Designing a minibinder for a YbaB/EbfC family protein

The target is a YbaB/EbfC family DNA-binding protein from Microbacteriaceae.

Target sequence: MFTDADEAIARVEDDVRRAQGRAQRMSRLQEAAAAARGVGRGREVVVQVDQTGELVDLRIADAALSRGGAGVARLVLESMRMARTDLRRNLLAAASEILGDDDPVLGGLRAQLEADATAR

Starting binder: MEEIREALAELDRLLEELAGFPGFSEEDKESFRASRQRIEEILERAPDSEEERASAEEKLLRAVDELESILRALRDFLEELARIA

Every structure and every change in binding described here comes from computation, not from measurement.

Round 1. Binder residue E66, in helix 3, packs against the target's V16 and hydrogen-bonds to its Q20. What happens with E to P at position 66? Result: The substitution is predicted to diminish binding sharply, and it is dropped. The variant cannot be placed on the target with confidence. Proline lacks the backbone NH needed for helical hydrogen bonding, so it probably distorts the helix that faces the target.

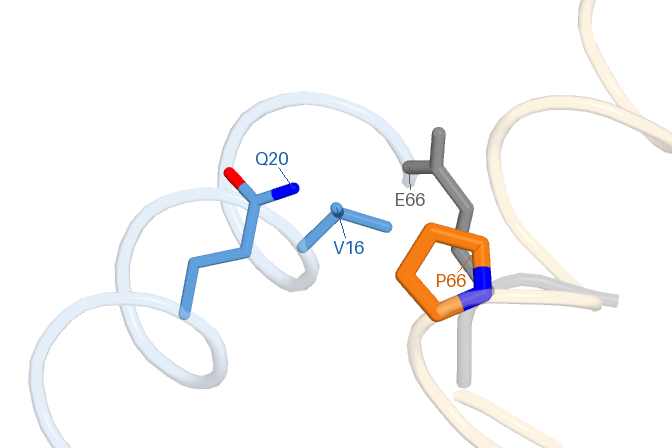
E to P at position 66 near the target's V16 and Q20, with the old side chain in gray, the new one in orange and target residues in blue. These views use one predicted model apiece and draw its polar contacts as dashes; the text counts only contacts that most of the models share.

Round 2. Farther along helix 3, E80 only grazes the target's Q30. What does reversing its charge, E to K at position 80, do? Result: Computed binding goes up, and this becomes the best design so far. K80 packs against Q30. Lysine's long, flexible chain may reach the glutamine more easily, though no salt bridge appears to explain the gain by charge.

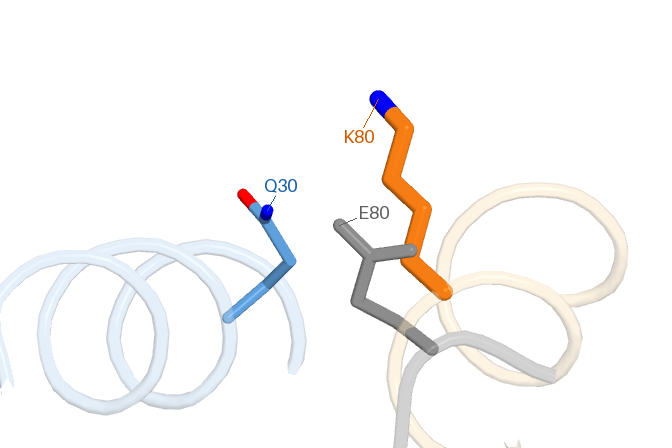
E to K at position 80, with the target's Q30.

Round 3. In helix 2, S35 rests against the target's D15 and hydrogen-bonds to it. How does S to N at position 35 fare? Result: It underperforms badly in silico, and serine stays. N35 still touches D15, but the hydrogen bond is gone, as is the packing of binder F32 on target A19. The larger amide probably cannot take up the geometry that suits the small hydroxyl.

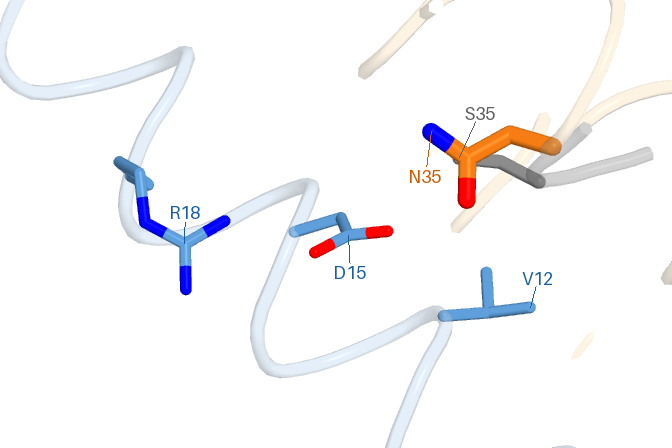
S to N at position 35, with the target's V12, D15 and R18.

Round 4. L81, near the end of helix 3, has no consistent target contact in the best design so far. What follows from L to E at position 81? Result: The substitution is predicted to destabilize the complex and is not kept. E81 brushes the target's V105 and L109. A carboxylate beside these nonpolar residues would likely give up water with nothing to pair with in return.

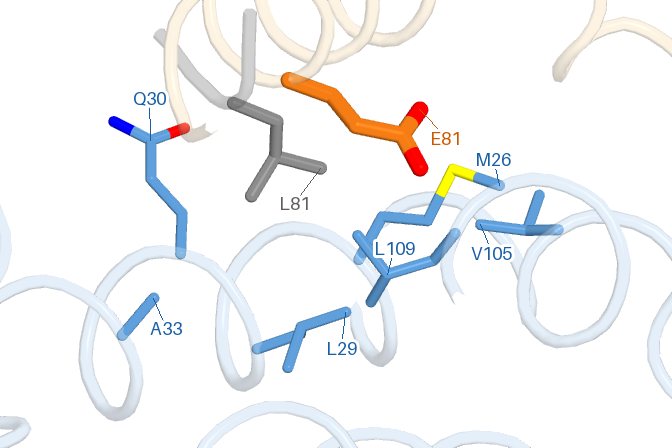
L to E at position 81, with the target's M26, L29, Q30, A33, V105 and L109.

Round 5. S55 in helix 3 also makes no lasting contact. What if it becomes long and positive, S to R at position 55? Result: Computed binding is about the same, so serine remains. R55 just reaches the target's D6 without forming a salt bridge. A glancing encounter between opposite charges seems to be worth little.

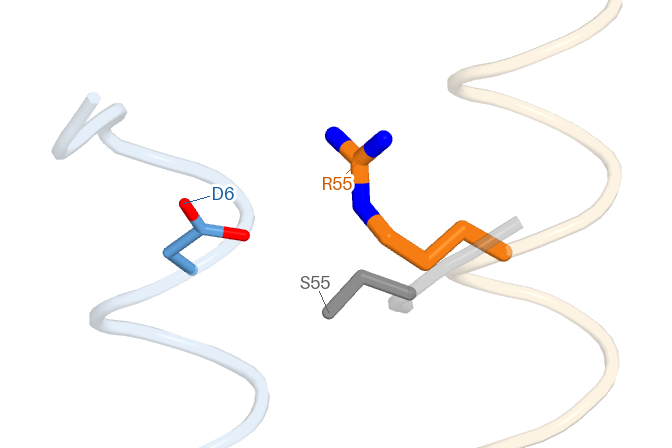
S to R at position 55, with the target's D6.

Round 6. I70, in the middle of helix 3, packs against the target's A19 and Q20. Does a swap of isomers, I to L at position 70, matter? Result: The variant ranks worse, and isoleucine is retained. L70 meets the same target residues, but binder F32 loses its contact with A19. Moving the side chain's branch point may disturb how the two binder helices fit together around that alanine.

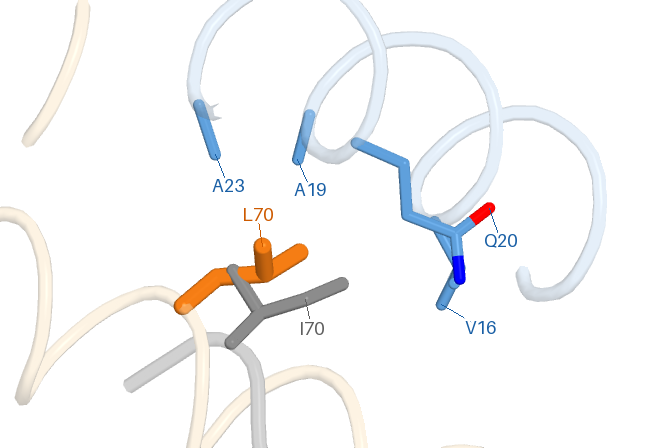
I to L at position 70, with the target's V16, A19, Q20 and A23.

Round 7. Early in helix 3, E52 lightly touches the target's M1. What is the effect of trimming it, E to A at position 52? Result: Predicted binding holds level, and the substitution is not adopted. A52 has no regular contact with the target, which suggests that the touch on M1 contributes little.

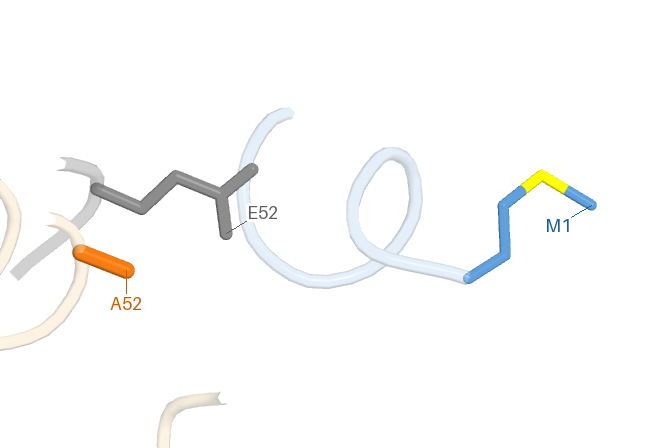
E to A at position 52, with the target's M1.

Round 8. With E52 still skimming the target's M1, what about a branched hydrophobic residue, E to I at position 52? Result: Computed binding goes down, so glutamate stays. I52 makes only faint contact with the target's F2, and the contacts do not explain the loss. Since alanine is tolerated, isoleucine's shape is a likelier cause than the missing charge.

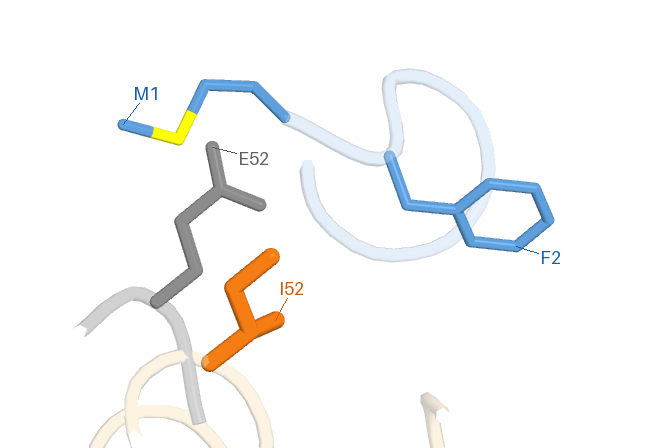
E to I at position 52, with the target's M1 and F2.

Round 9. R45, in the loop after helix 2, lies against the target's D4. How does the complex respond to R to N at position 45? Result: The variant ranks about the same and is set aside. N45 has no stable contact with the target, so arginine's contact with D4 appears dispensable despite their opposite charges.

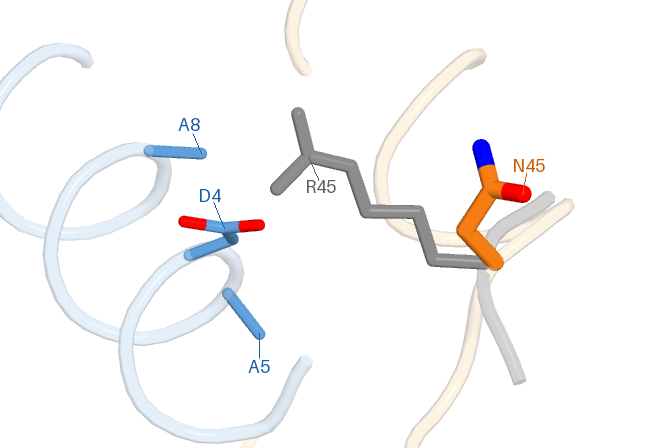
R to N at position 45, with the target's D4, A5 and A8.

Round 10. Binder G23, in the loop before helix 2, is in faint contact with the target's R22 and V105. What comes of G to S at position 23? Result: The substitution is predicted to boost binding and is carried forward. S23 lightly touches the target's V105, G108, L109 and Q112, while the binder's last residue, A85, now packs on target T52. Serine may restrain the loop and subtly reseat the binder, though such light contacts leave the cause uncertain.

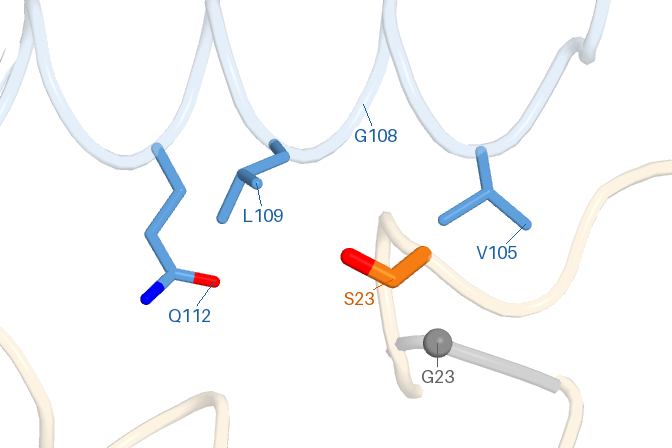
G to S at position 23, with the target's V105, G108, L109 and Q112.

Round 11. S23 now skirts the target's V105, G108, L109 and Q112, a largely nonpolar patch. How does S to I at position 23 do there? Result: It ranks far worse, and serine is kept. No reliable binding arrangement emerges. A site that accepts glycine and serine may lack room for a branched side chain, or the loop may need a backbone shape that isoleucine resists.

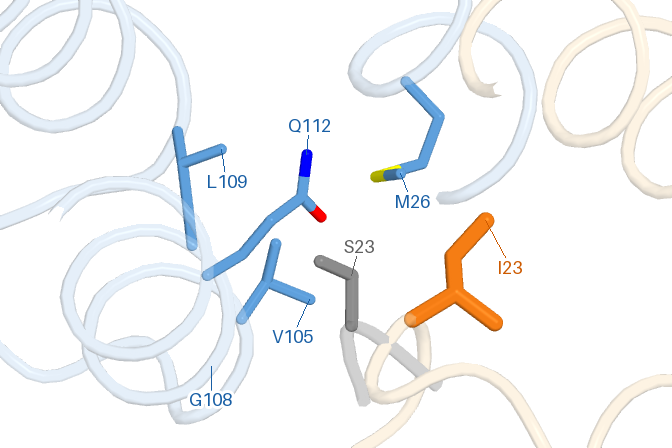
S to I at position 23, overlaid on the earlier design's pose, with the target's M26, V105, G108, L109 and Q112.

Round 12. F77 in helix 3 packs against the target's M26. What does adding a hydroxyl, F to Y at position 77, change? Result: The variant outperforms in silico and becomes the best design so far. Y77 packs on the target's M26, S27 and Q30. Elsewhere, binder E52 settles against target F2, and binder L81 shifts from target L109 to L29. Tyrosine likely suits this mixed surface, keeping a ring on methionine while offering a polar tip to the serine and glutamine.

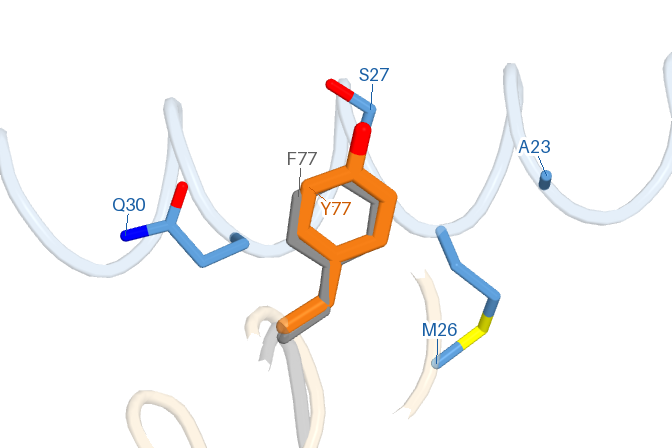
F to Y at position 77, with the target's A23, M26, S27 and Q30.

Round 13. S69 lies in helix 3 without any steady contact with the target. What happens on adding a charge, S to E at position 69? Result: Computed binding is essentially unchanged, and serine remains. E69 does not engage the target either. Binder E66 loses its hydrogen bond to target Q20 at no evident cost, suggesting that proline's effect in round 1 comes more from the backbone than from that bond.

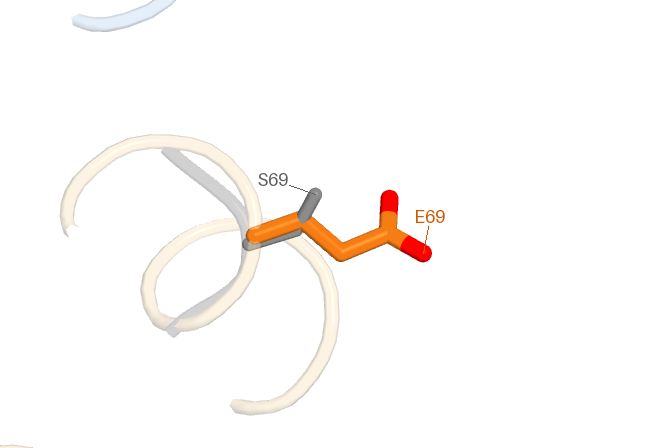
S to E at position 69, with no target residue close enough to be drawn.

Round 14. S31 in helix 2 hydrogen-bonds to the target's R18 in the starting design, but has no persistent contact by now. Where does S to R at position 31 lead? Result: It performs about equally in silico and is not taken up. R31 finds no partner and probably faces solvent. Binder A85 loses its packing on target T52, so that contact alone is unlikely to explain round 10.

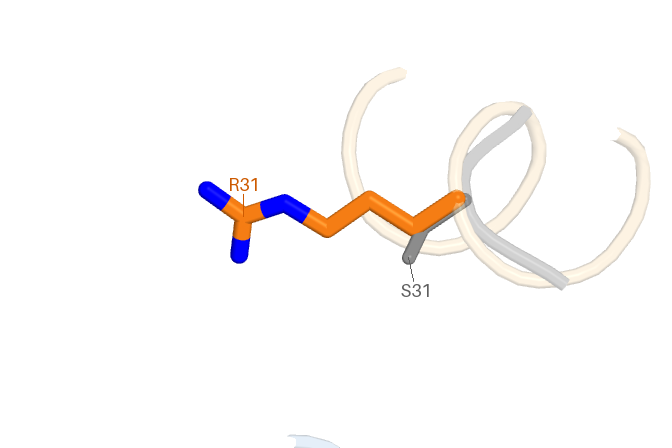
S to R at position 31, with no target residue near enough to be shown.

Round 15. The small A63 in helix 3 just touches the target's V12 and V16. What does a large ring, A to W at position 63, bring? Result: It is predicted to destabilize the complex severely and is discarded. W63 does pack on the target's V12, E13 and V16, but the rigid indole probably takes more space than the helices can spare.

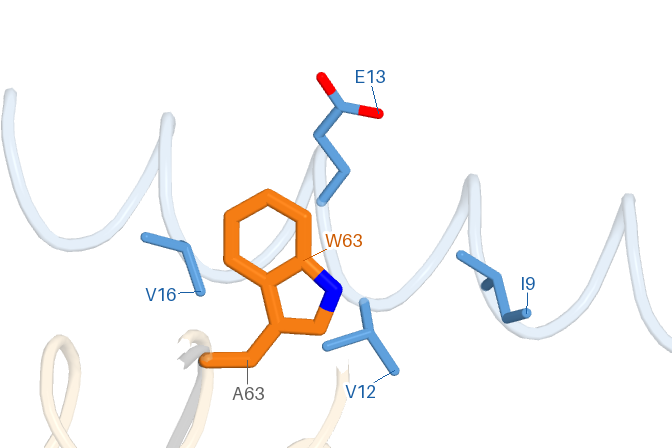
A to W at position 63, with the target's I9, V12, E13 and V16.

Round 16. Starting again from A63 and its light contact with those target valines, how does A to L at position 63 compare? Result: Predicted binding hardly moves, so alanine stays. L63 packs on the target's V12, E13 and V16, and binder R38 is no longer close to the like-charged target R11. Leucine reaches the same residues as tryptophan without the penalty, which points to size as the limit.

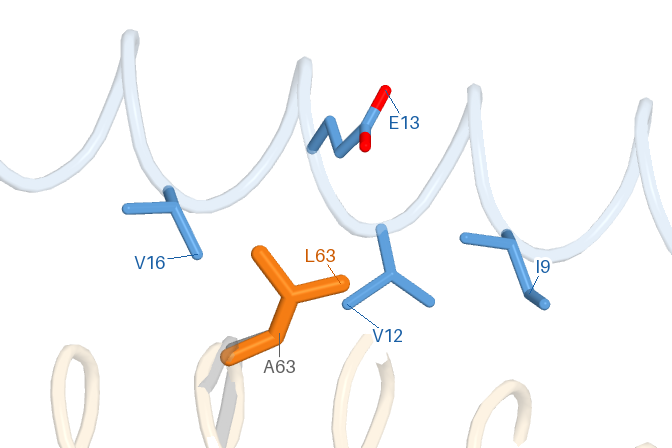
A to L at position 63, with the target's I9, V12, E13 and V16.

Round 17. S35 still packs on and hydrogen-bonds to the target's D15. What is the outcome of S to D at position 35? Result: Computed binding goes down steeply, and serine is retained. D35 still presses on D15, but like charges replace the hydrogen bond. Binder L67 loses target V16, and binder L81 and A85 lose backbone hydrogen bonds to target Q112 and Q51. Repulsion likely contributes, but neutral asparagine also fares badly, so the shared problem seems to be replacing the compact hydroxyl.

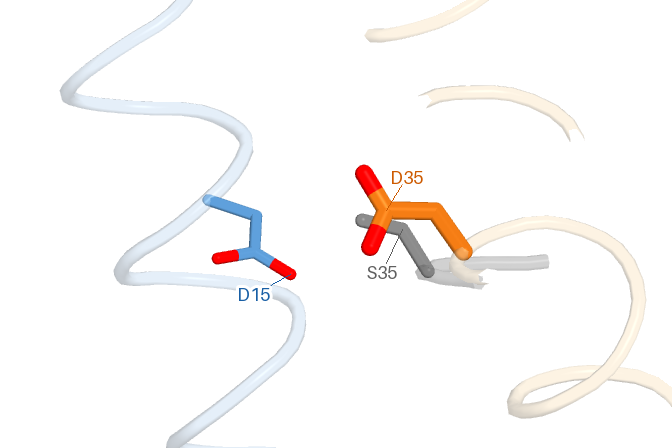
S to D at position 35, with the target's D15.

Round 18. Loop residue R45 now only brushes the target's D4, A5 and A8. What does R to I at position 45 do? Result: The ranking is much the same, and arginine remains. I45 packs against the target's A5. With charged, polar and hydrophobic residues all performing alike, this position seems to contribute little.

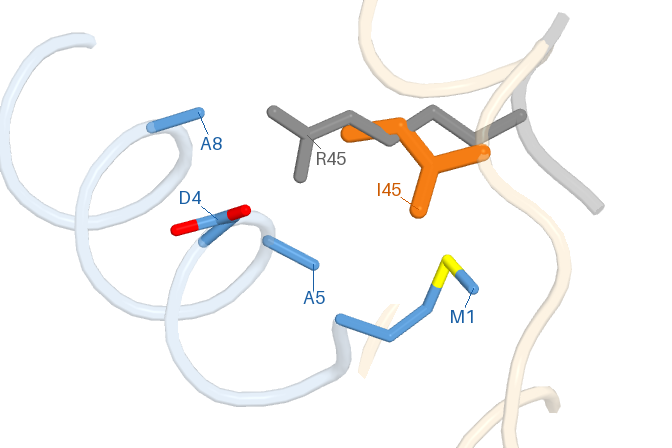
R to I at position 45, with the target's M1, D4, A5 and A8.

Round 19. K80 packs against the target's Q30. Does the kind of positive group matter, as in K to R at position 80? Result: Computed binding stays level, and lysine is kept. R80 packs on Q30 too, suggesting that either long, basic side chain serves here.

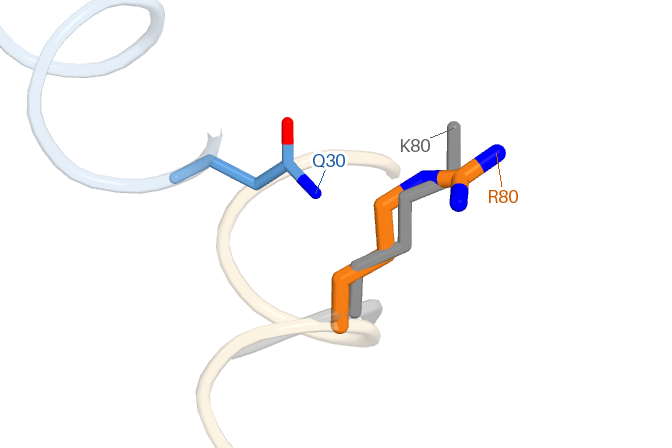
K to R at position 80, with the target's Q30.

The best design overall comes from round 12 and combines E to K at position 80, G to S at position 23 and F to Y at position 77. It ranks far better than the starting design, and its interface is predicted with confidence.

Final binder: MEEIREALAELDRLLEELAGFPSFSEEDKESFRASRQRIEEILERAPDSEEERASAEEKLLRAVDELESILRALRDYLEKLARIA

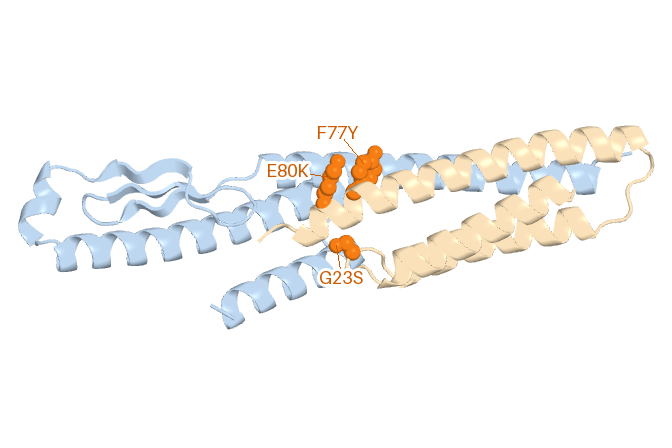
The whole final complex, with the target in pale blue, the binder in pale orange and side chains that differ from the start as orange spheres.

What does this target want from a binder? The predictions favor two helices laid along its N-terminal helix, with binder F32, I39, I42, L67, I70 and L74 covering the target's A8, I9, V12, V16, A19, A23 and M26. Of these binder positions only 70 is varied, and there isoleucine beats leucine. Polar contacts accompany this strip: binder D28 forms a salt bridge with target R22, and binder R38 and S35 engage target D15, where serine is strongly preferred to asparagine or aspartate.

Toward the binder's C-terminus, the predictions favor tyrosine at 77 against the target's M26, S27 and Q30, lysine or arginine at 80 beside Q30, and nonpolar leucine at 81 against L29. Binder I84 adds packing on the target's A33 and L91. Small residues suit the loop at binder position 23, with serine ahead of glycine, while 63 accepts alanine or leucine.

The predictions argue against proline at 66, isoleucine at 23 or 52, tryptophan at 63, and acidic residues at 35, 80 or 81. The substitutions tried at 31, 45, 55 and 69 make little difference. Across this surface, computed binding appears to depend more on how well a side chain fits than on how much of the target it touches.